The target is a TonB-dependent receptor plug domain-containing protein from Portibacter lacus, and the sequence used may be just one domain of it. The binder is a nanobody.

Target: MNPEPSVDLVGHLRKFSGVRINGQGRSAQVFIRSQNKGESKVAFFVDGKQMYSFADTYVLVSGTKLEYIEVLKDPGDVAFYGVRGSEGVINIKTR

Starting nanobody: QVQLQESGGGLVQAGGSLRLSCAASGNTSIILFMGWYRQAPGKEREFVAAINRDGSASYADSVKGRFTISRDNAKNTVYLQMNSLKPEDTAVYYCASSPGRYWGQGTQVTVSS

In silico complex, binder last:
Amino acid sequence: MNPEPSVDLVGHLRKFSGVRINGQGRSAQVFIRSQNKGESKVAFFVDGKQMYSFADTYVLVSGTKLEYIEVLKDPGDVAFYGVRGSEGVINIKTR
Amino acid sequence: QVQLQESGGGLVQAGGSLRLSCAASGNTSIILFMGWYRQAPGKEREFVAAINRDGSASYADSVKGRFTISRDNAKNTVYLQMNSLKPEDTAVYYCASSPGRYWGQGTQVTVSS
Repeated sequence: MNPEPSVDLVGHLRKFSGVRINGQGRSAQVFIRSQNKGESKVAFFVDGKQMYSFADTYVLVSGTKLEYIEVLKDPGDVAFYGVRGSEGVINIKTR
Repeated sequence: QVQLQESGGGLVQAGGSLRLSCAASGNTSIILFMGWYRQAPGKEREFVAAINRDGSASYADSVKGRFTISRDNAKNTVYLQMNSLKPEDTAVYYCASSPGRYWGQGTQVTVSS
């Protein structure tokens, strides 16, 4: 069995100011605003491709090396990614 | 580090057209999105248009149908074709790239009535 090559995605995201996470692993819910109600409305991009869900994002990046993680919450920055209704964007570049 | 250099700004009459360019240099392999923001005097900087590495684009409502963003990945250059220009489009236009939120120094676009 190969060891995990890095801290998992949840562990990485907890380090960002303004990111709040309920739960763990692929079932975690990720929030960028201070609201804890309802479903997470954060958009995730991996290597320029928008992901359907956090779970898909978590699985996709498991076992990969991450070059860059970027958390964007200002409306003008979120608009750059073309996502309506999102509370924020988490943009991931893999190696 | 990524460096962005805008060009193509200038003075144009309302109804006219202008084409902006932004060339990226440095560690360009990390660039996934490139695009444009603008800032008019006394106003907040606002999103204009952005384009993904795969060519898919997004636009602010105020410029849809008038502006077209395109990208030459081989040259790491993005272009903004601005048609049917209005005095309200007068601003400093800034090139931006993501991830890492790199910014150019800006190029002035002035649309006279």

The site combines a helical stretch around Phe80 and Tyr81, strands carrying Phe45, Tyr68, Glu70, Leu72, Asn91 and Lys93, and a loop at Asp47 and Gly48. Numbering is sequential along each chain, without an antibody scheme. Mutations are always in the nanobody, and the residues they contact belong to the target. Every structure and outcome here is computed, not measured in an assay.

## Mutant 1

Is combining I30V, L32E, F33S and R53T expected to enhance or reduce affinity? Leu32 rests on the target's Asp47 and Lys93, and Phe33 on its Phe45, Gly48, Phe80 and Tyr81. Ile30 and Arg53 only graze the surface.

It is expected to reduce affinity greatly, and no reliable pose emerges. Losing an aromatic ring while placing an acid near Asp47 may be responsible.

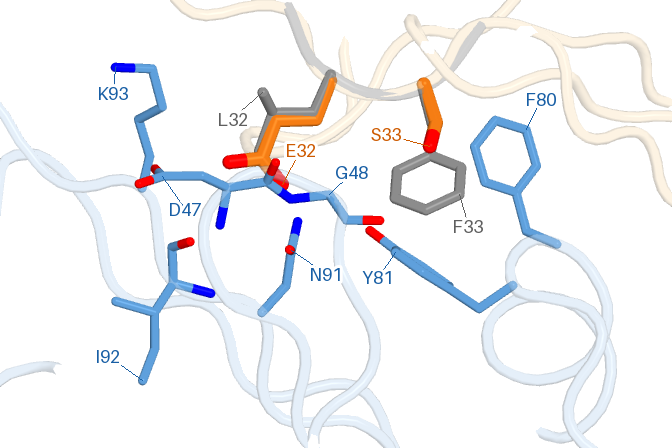
F33S and L32E laid onto the earlier pose near Asp47, Phe80 and Tyr81, with old side chains gray, new ones orange and target residues blue. These views use one predicted model apiece and draw its polar contacts as dashes; the text goes by what most predictions agree on, which may be fewer bonds.

## Mutant 2

Do L32Q, M34T, A96M and R101K damage the interface? Besides Leu32, they replace Arg101, salt-bridged to the target's Asp77, and two residues skimming its Phe80.

Yes, predicted binding suffers badly. Without a dependable pose, the cause stays unclear.

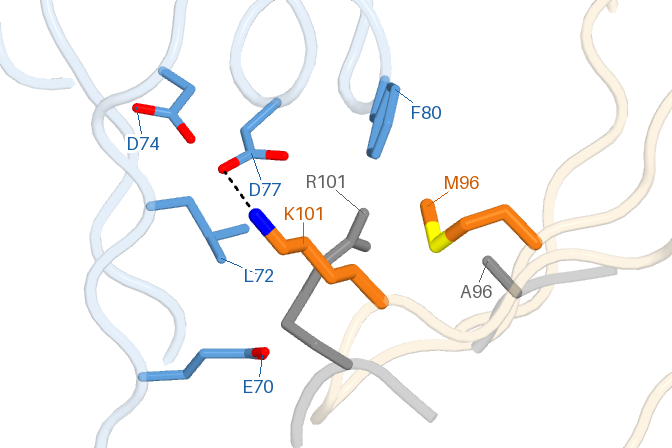
R101K and A96M with the target's Asp77 and Phe80.

## Mutant 3

Does binding rise after S29Q and A50L? Ser29 brushes the target's Lys93, and Ala50 sits against its Phe80.

No, predicted binding falls sharply, with no settled pose. Leucine may be too large for the space beside Phe80.

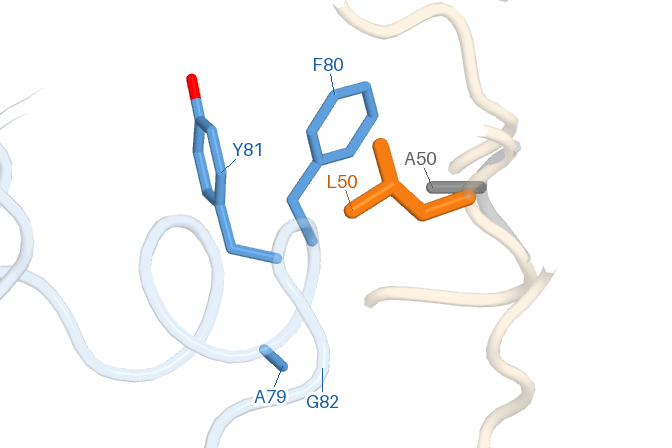
A50L laid onto the earlier pose near Ala79 and Phe80.

## Mutant 4

Do P99M and R101N favour binding or disfavour it? Pro99 lies against the target's Tyr68 and Glu70, and Arg101 pairs with its Asp77.

The prediction strongly disfavours them and offers no trustworthy pose. Losing proline's rigidity in CDR3, the salt bridge, or both could explain this.

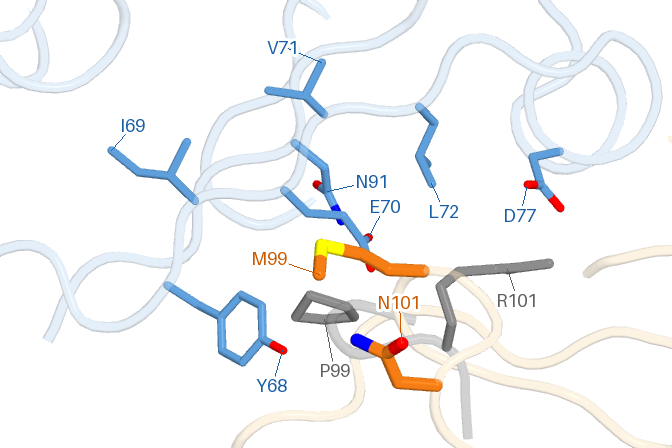
P99M and R101N laid onto the earlier pose near Tyr68, Glu70 and Asp77.

## Mutant 5

Do L32Y, S58N, S98E and G100L improve affinity? Leu32 meets the target's Asp47 and Lys93, while Ser58 hardly reaches it. Ser98 hydrogen-bonds to Glu70, Tyr81 and Asn91, and Gly100's backbone to Glu70.

Yes, predicted affinity improves greatly, and this becomes the working design. Tyr32 also covers Gly48, and Asn58 bonds to Phe80's backbone. Glu98 gives up Glu70 but forms a salt bridge with Lys93. Leu100 keeps the backbone bond and nestles against Leu72, Asp77 and Phe80. Added nonpolar burial and charge pairing plausibly both help, though no mutation is isolated.

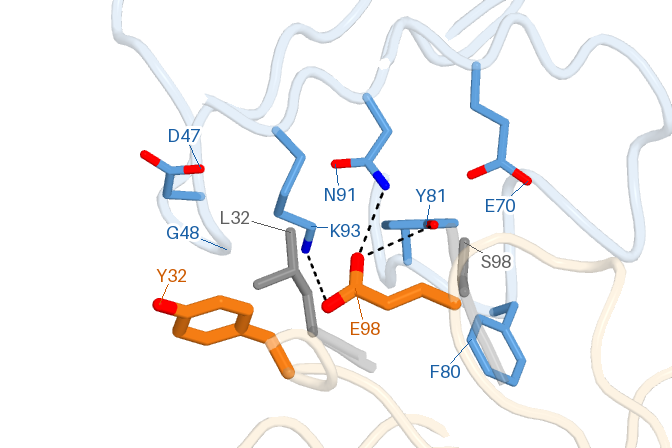
S98E and L32Y with the target's Asp47, Gly48, Tyr81, Asn91 and Lys93.

## Mutant 6

Are N58S and R101K expected to enhance or reduce affinity? Asn58 contacts the target's Phe80 backbone and Gly82, while Arg101 now has no steady partner.

They are expected to do neither, so the working design stays. Ser58 bonds to Ala79's backbone instead, perhaps an even trade, and Lys101 remains unengaged.

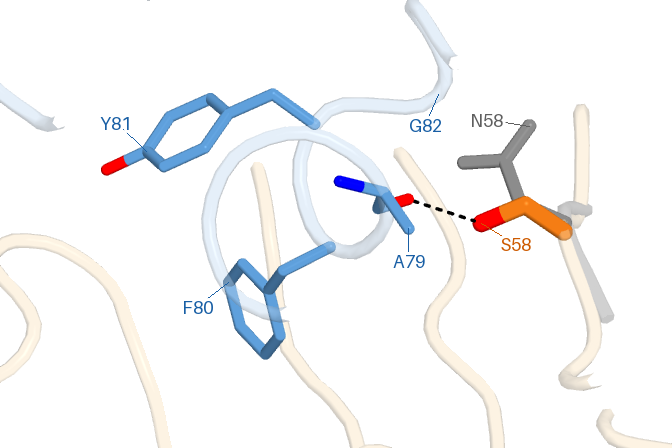
N58S with the target's Ala79, Phe80 and Gly82.

## Mutant 7

Do I30R, F33S, A96S and P99A damage the interface? Phe33 lies on the target's aromatic cluster of Phe45, Phe80 and Tyr81, and Pro99 on its Tyr68. Ile30 and Ala96 make only glancing contact.

Yes, predicted binding suffers heavily. Arg30 gains a salt bridge to Asp47 but sits near the like-charged Lys93. Ser33 keeps only Phe80, Ala99 leaves Tyr68, and CDR3 loses its bonds to Asn91 and Glu70. New contacts at the edge apparently cannot repay losses at the centre.

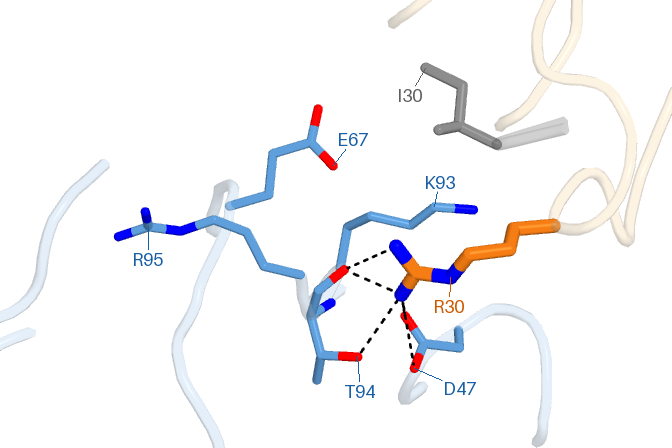
I30R with the target's Asp47, Lys93, Thr94 and Arg95.

## Mutant 8

Does binding rise after F33W, N52S, Y59F and E98L? Phe33 fills the aromatic cluster, and Glu98 bonds to the target's Tyr81, Asn91 and Lys93. Asn52 and Tyr59 scarcely touch.

No, predicted binding falls steeply. Trp33 misses Phe45, and Leu98 swaps polar bonds for packing on Leu72 and Phe80. Tyr32 also loses Asp47. Extra hydrophobic bulk seems a poor substitute for the earlier fit.

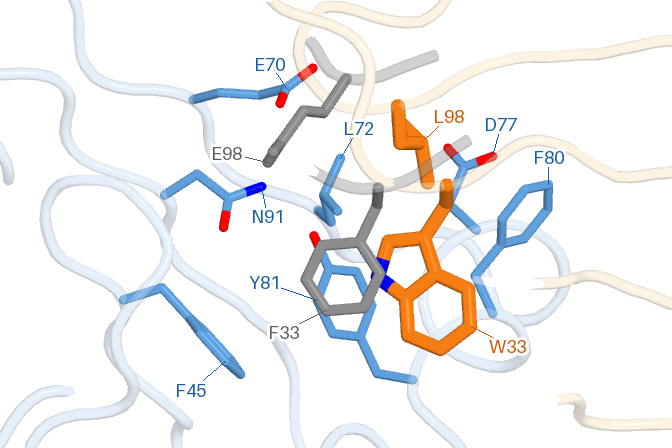
E98L and F33W with the target's Phe45, Leu72, Phe80 and Tyr81.

## Mutant 9

Do Y32F, N58S, E98S and L100G favour binding or disfavour it? Tyr32 covers the target's Asp47, Gly48 and Lys93. The other mutations restore starting residues where the working design reaches Gly82, Lys93 and Leu72, among others.

The prediction disfavours them. Phe32 keeps tyrosine's contacts, and Ser58 was tolerated in mutant 6. The likelier costs are Glu98's bonds to Lys93 and Asn91, and Leu100's packing.

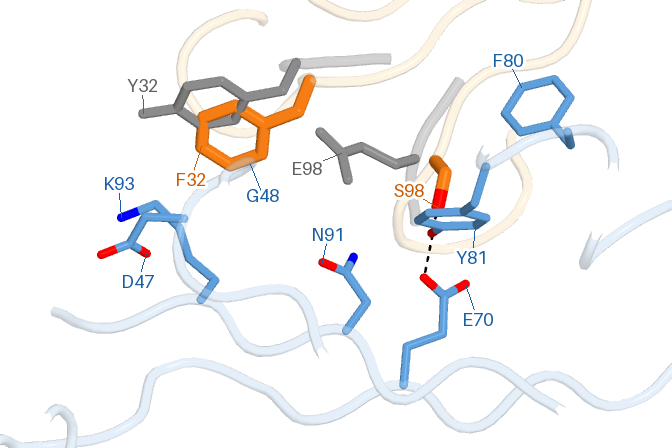
E98S and Y32F with the target's Asp47, Glu70, Tyr81 and Lys93.

## Mutant 10

Do Y32R, F33L, N58H and S97T improve affinity? Tyr32 and Phe33 span the target from Lys93 to the aromatic cluster, Asn58 bonds to its Phe80 backbone, and Ser97 skims that residue.

No, predicted affinity drops. His58 bonds to the backbone of Ala79, Phe80 and Gly82, but Arg32 loses Lys93 and Leu33 loses Phe45. The missing rings probably outweigh the new bonds.

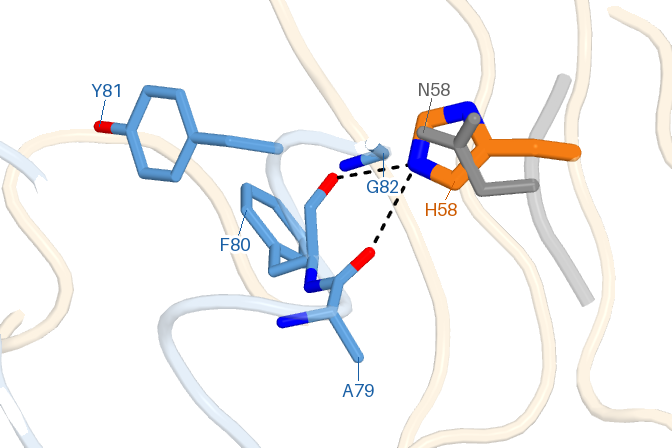
N58H with the target's Ala79, Phe80, Tyr81 and Gly82.

## Mutant 11

Are F33S, Y59T, A96L and P99G expected to enhance or reduce affinity? Phe33 and Pro99 rest on the target's aromatic residues, while Tyr59 and Ala96 are marginal.

They are expected to reduce it greatly, leaving no credible pose. Serine offers little packing surface, and glycine may loosen CDR3.

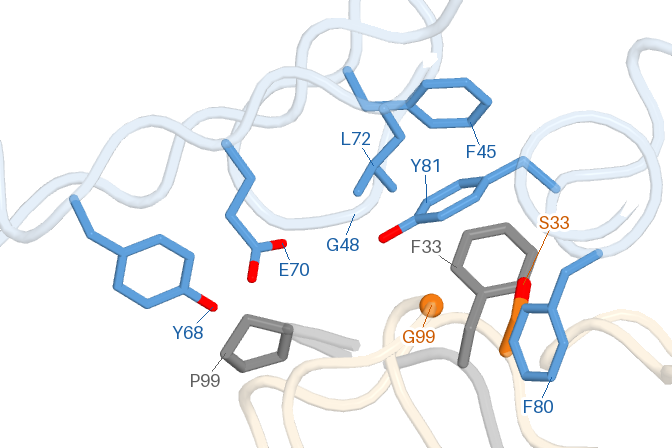
F33S and P99G with the target's Phe45, Tyr68, Phe80 and Tyr81.

## Mutant 12

Do Y32R, G35Y, S97M and E98I damage the interface? Tyr32 and Glu98 both engage the target's Lys93, and Gly35 and Ser97 lie just beside its Phe80.

Yes, predicted binding suffers severely, and the pose is uncertain. Arginine may repel Lys93, isoleucine cannot pair with it, and tyrosine may crowd Phe80.

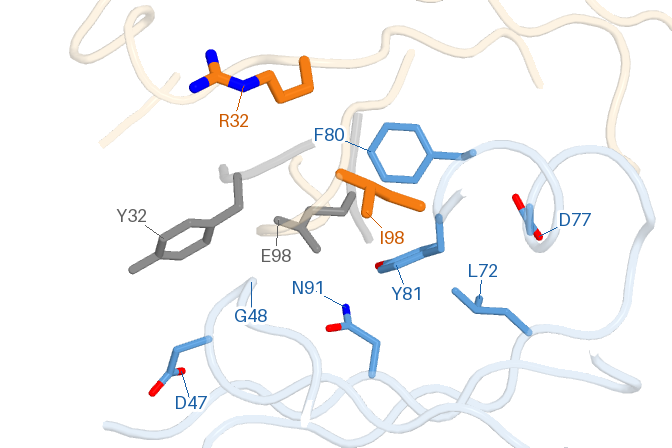
E98I and Y32R with the target's Asp47, Phe80, Tyr81 and Asn91.

## Mutant 13

Does binding rise after F33Y, N52S, N58T and E98T? Phe33 sits in the aromatic cluster, Asn52 grazes the target's Gly48, Asn58 bonds to Phe80's backbone, and Glu98 holds Tyr81, Asn91 and Lys93.

No, predicted binding falls a long way. Tyr33 preserves the aromatic contacts, but Thr58 and Thr98 lose their predecessors' polar bonds. Those losses, or a poorly accommodated hydroxyl on Tyr33, may account for it.

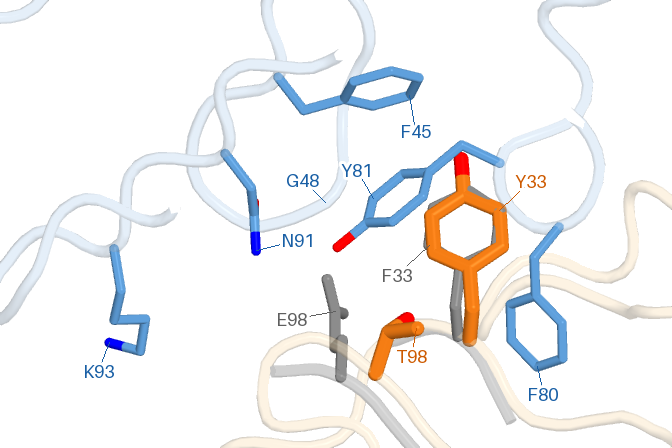
F33Y and E98T with the target's Phe45, Tyr81, Asn91 and Lys93.

## Mutant 14

Do Y32T, F33W, A50I and L100F favour binding or disfavour it? Tyr32 covers the target's Asp47 loop, and the other three residues all press on its Phe80.

The prediction strongly disfavours them, with no convincing pose. Enlarging three side chains around one ring probably overfills the space.

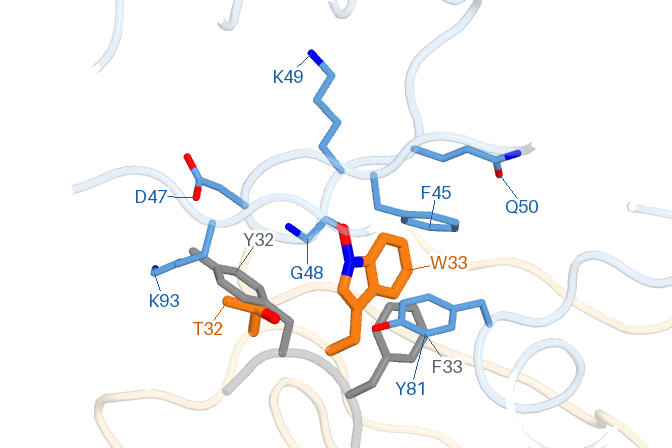
F33W and Y32T with the target's Phe45, Asp47, Tyr81 and Lys93.

## Mutant 15

Do R53L and R101K improve affinity? Neither arginine has a steady contact with the target.

Yes, predicted affinity improves, and this becomes the working design. Neither new side chain makes steady contact either, so direct interactions do not explain the gain. Elsewhere, the nanobody's Ser29 gains a hydrogen bond to the target's Glu67 and Phe33 regains Gly48, suggesting a subtle reseating.

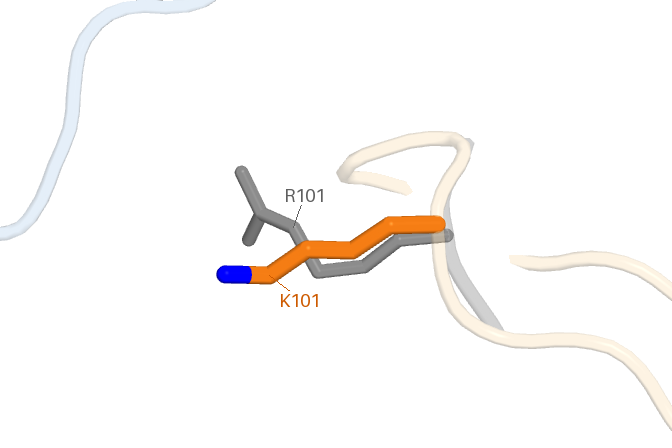
R101K, with no target residue close enough to be drawn.

## Mutant 16

Are G35Y and L100N expected to enhance or reduce affinity? Gly35 lies beside the target's Phe80, and Leu100 fits against its Leu72, Asp77 and Phe80.

They are expected to reduce it sharply, and no firm pose is found. Asparagine likely suits this largely nonpolar patch poorly, and Tyr35 may not fit.

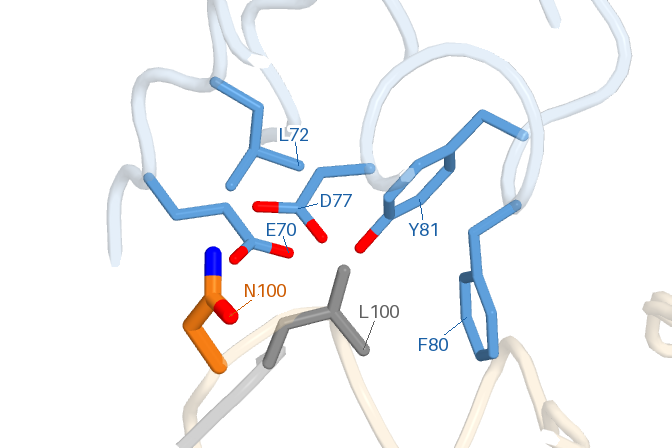
L100N laid onto the earlier pose near Leu72, Asp77 and Phe80.

## Mutant 17

Do F33L and P99L damage the interface? Phe33 touches the target's aromatic cluster and Gly48, and Pro99 its Tyr68.

Yes, predicted binding suffers greatly. Leu33 loses Phe45 and Gly48. Leu99 keeps Tyr68, yet the nanobody's bonds to Glu67, Glu70 and Asn91 disappear. Shape and loop rigidity seem to matter beyond hydrophobicity alone.

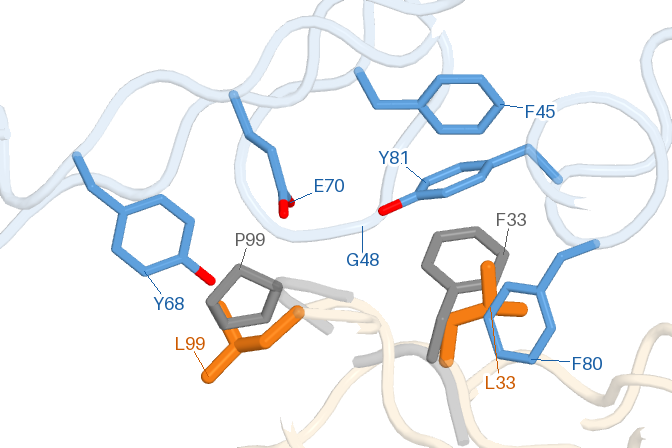
F33L and P99L with the target's Phe45, Gly48, Tyr68 and Phe80.

## Mutant 18

Does binding rise after N52H and S97M? Asn52 now hydrogen-bonds to the target's Gly48 backbone, and Ser97 brushes its Phe80.

No, predicted binding stays about flat, and the working design is retained. His52 makes the same bond and Met97 remains marginal, which may explain the tolerance, although Phe33 loses Gly48.

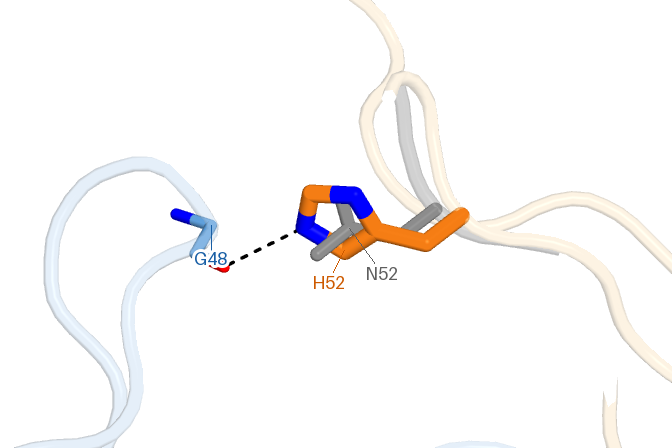
N52H with the target's Gly48.

## What this target wants

The best design is mutant 15, carrying L32Y, R53L, S58N, S98E, G100L and R101K. It is predicted to bind far better than the start, with a confidently modelled interface.

Final nanobody: QVQLQESGGGLVQAGGSLRLSCAASGNTSIIYFMGWYRQAPGKEREFVAAINLDGSANYADSVKGRFTISRDNAKNTVYLQMNSLKPEDTAVYYCASEPLKYWGQGTQVTVSS

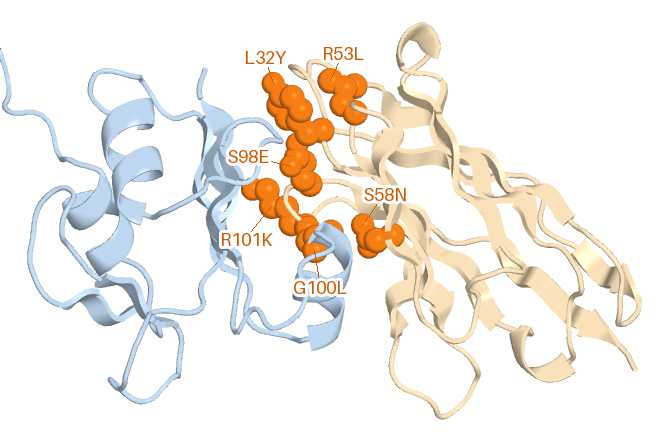
The final complex, with the target pale blue, the nanobody pale orange and side chains that differ from the start as orange spheres.

The predictions favour a close fit around the target's Phe80, built from the nanobody's Phe33, Tyr37, Phe47, a small Ala50 and Leu100. They favour an aromatic ring at position 32 over the target's Asp47, Gly48 and Lys93, and proline at 99 against its Tyr68. Glutamate is the favoured residue at 98, bonding to the target's Asn91, although in the final model it lies near the like-charged Glu70 and its salt bridge to Lys93 is absent.

Positions 52, 58, 97 and 101 tolerate some substitutions. The predictions argue against replacing Phe33 or Pro99, adding bulk at 35 or 50, putting a nonpolar side chain at 98, or exchanging Leu100 for a tiny or polar one. Because every mutant combines several mutations, these preferences are inferences from recurring patterns.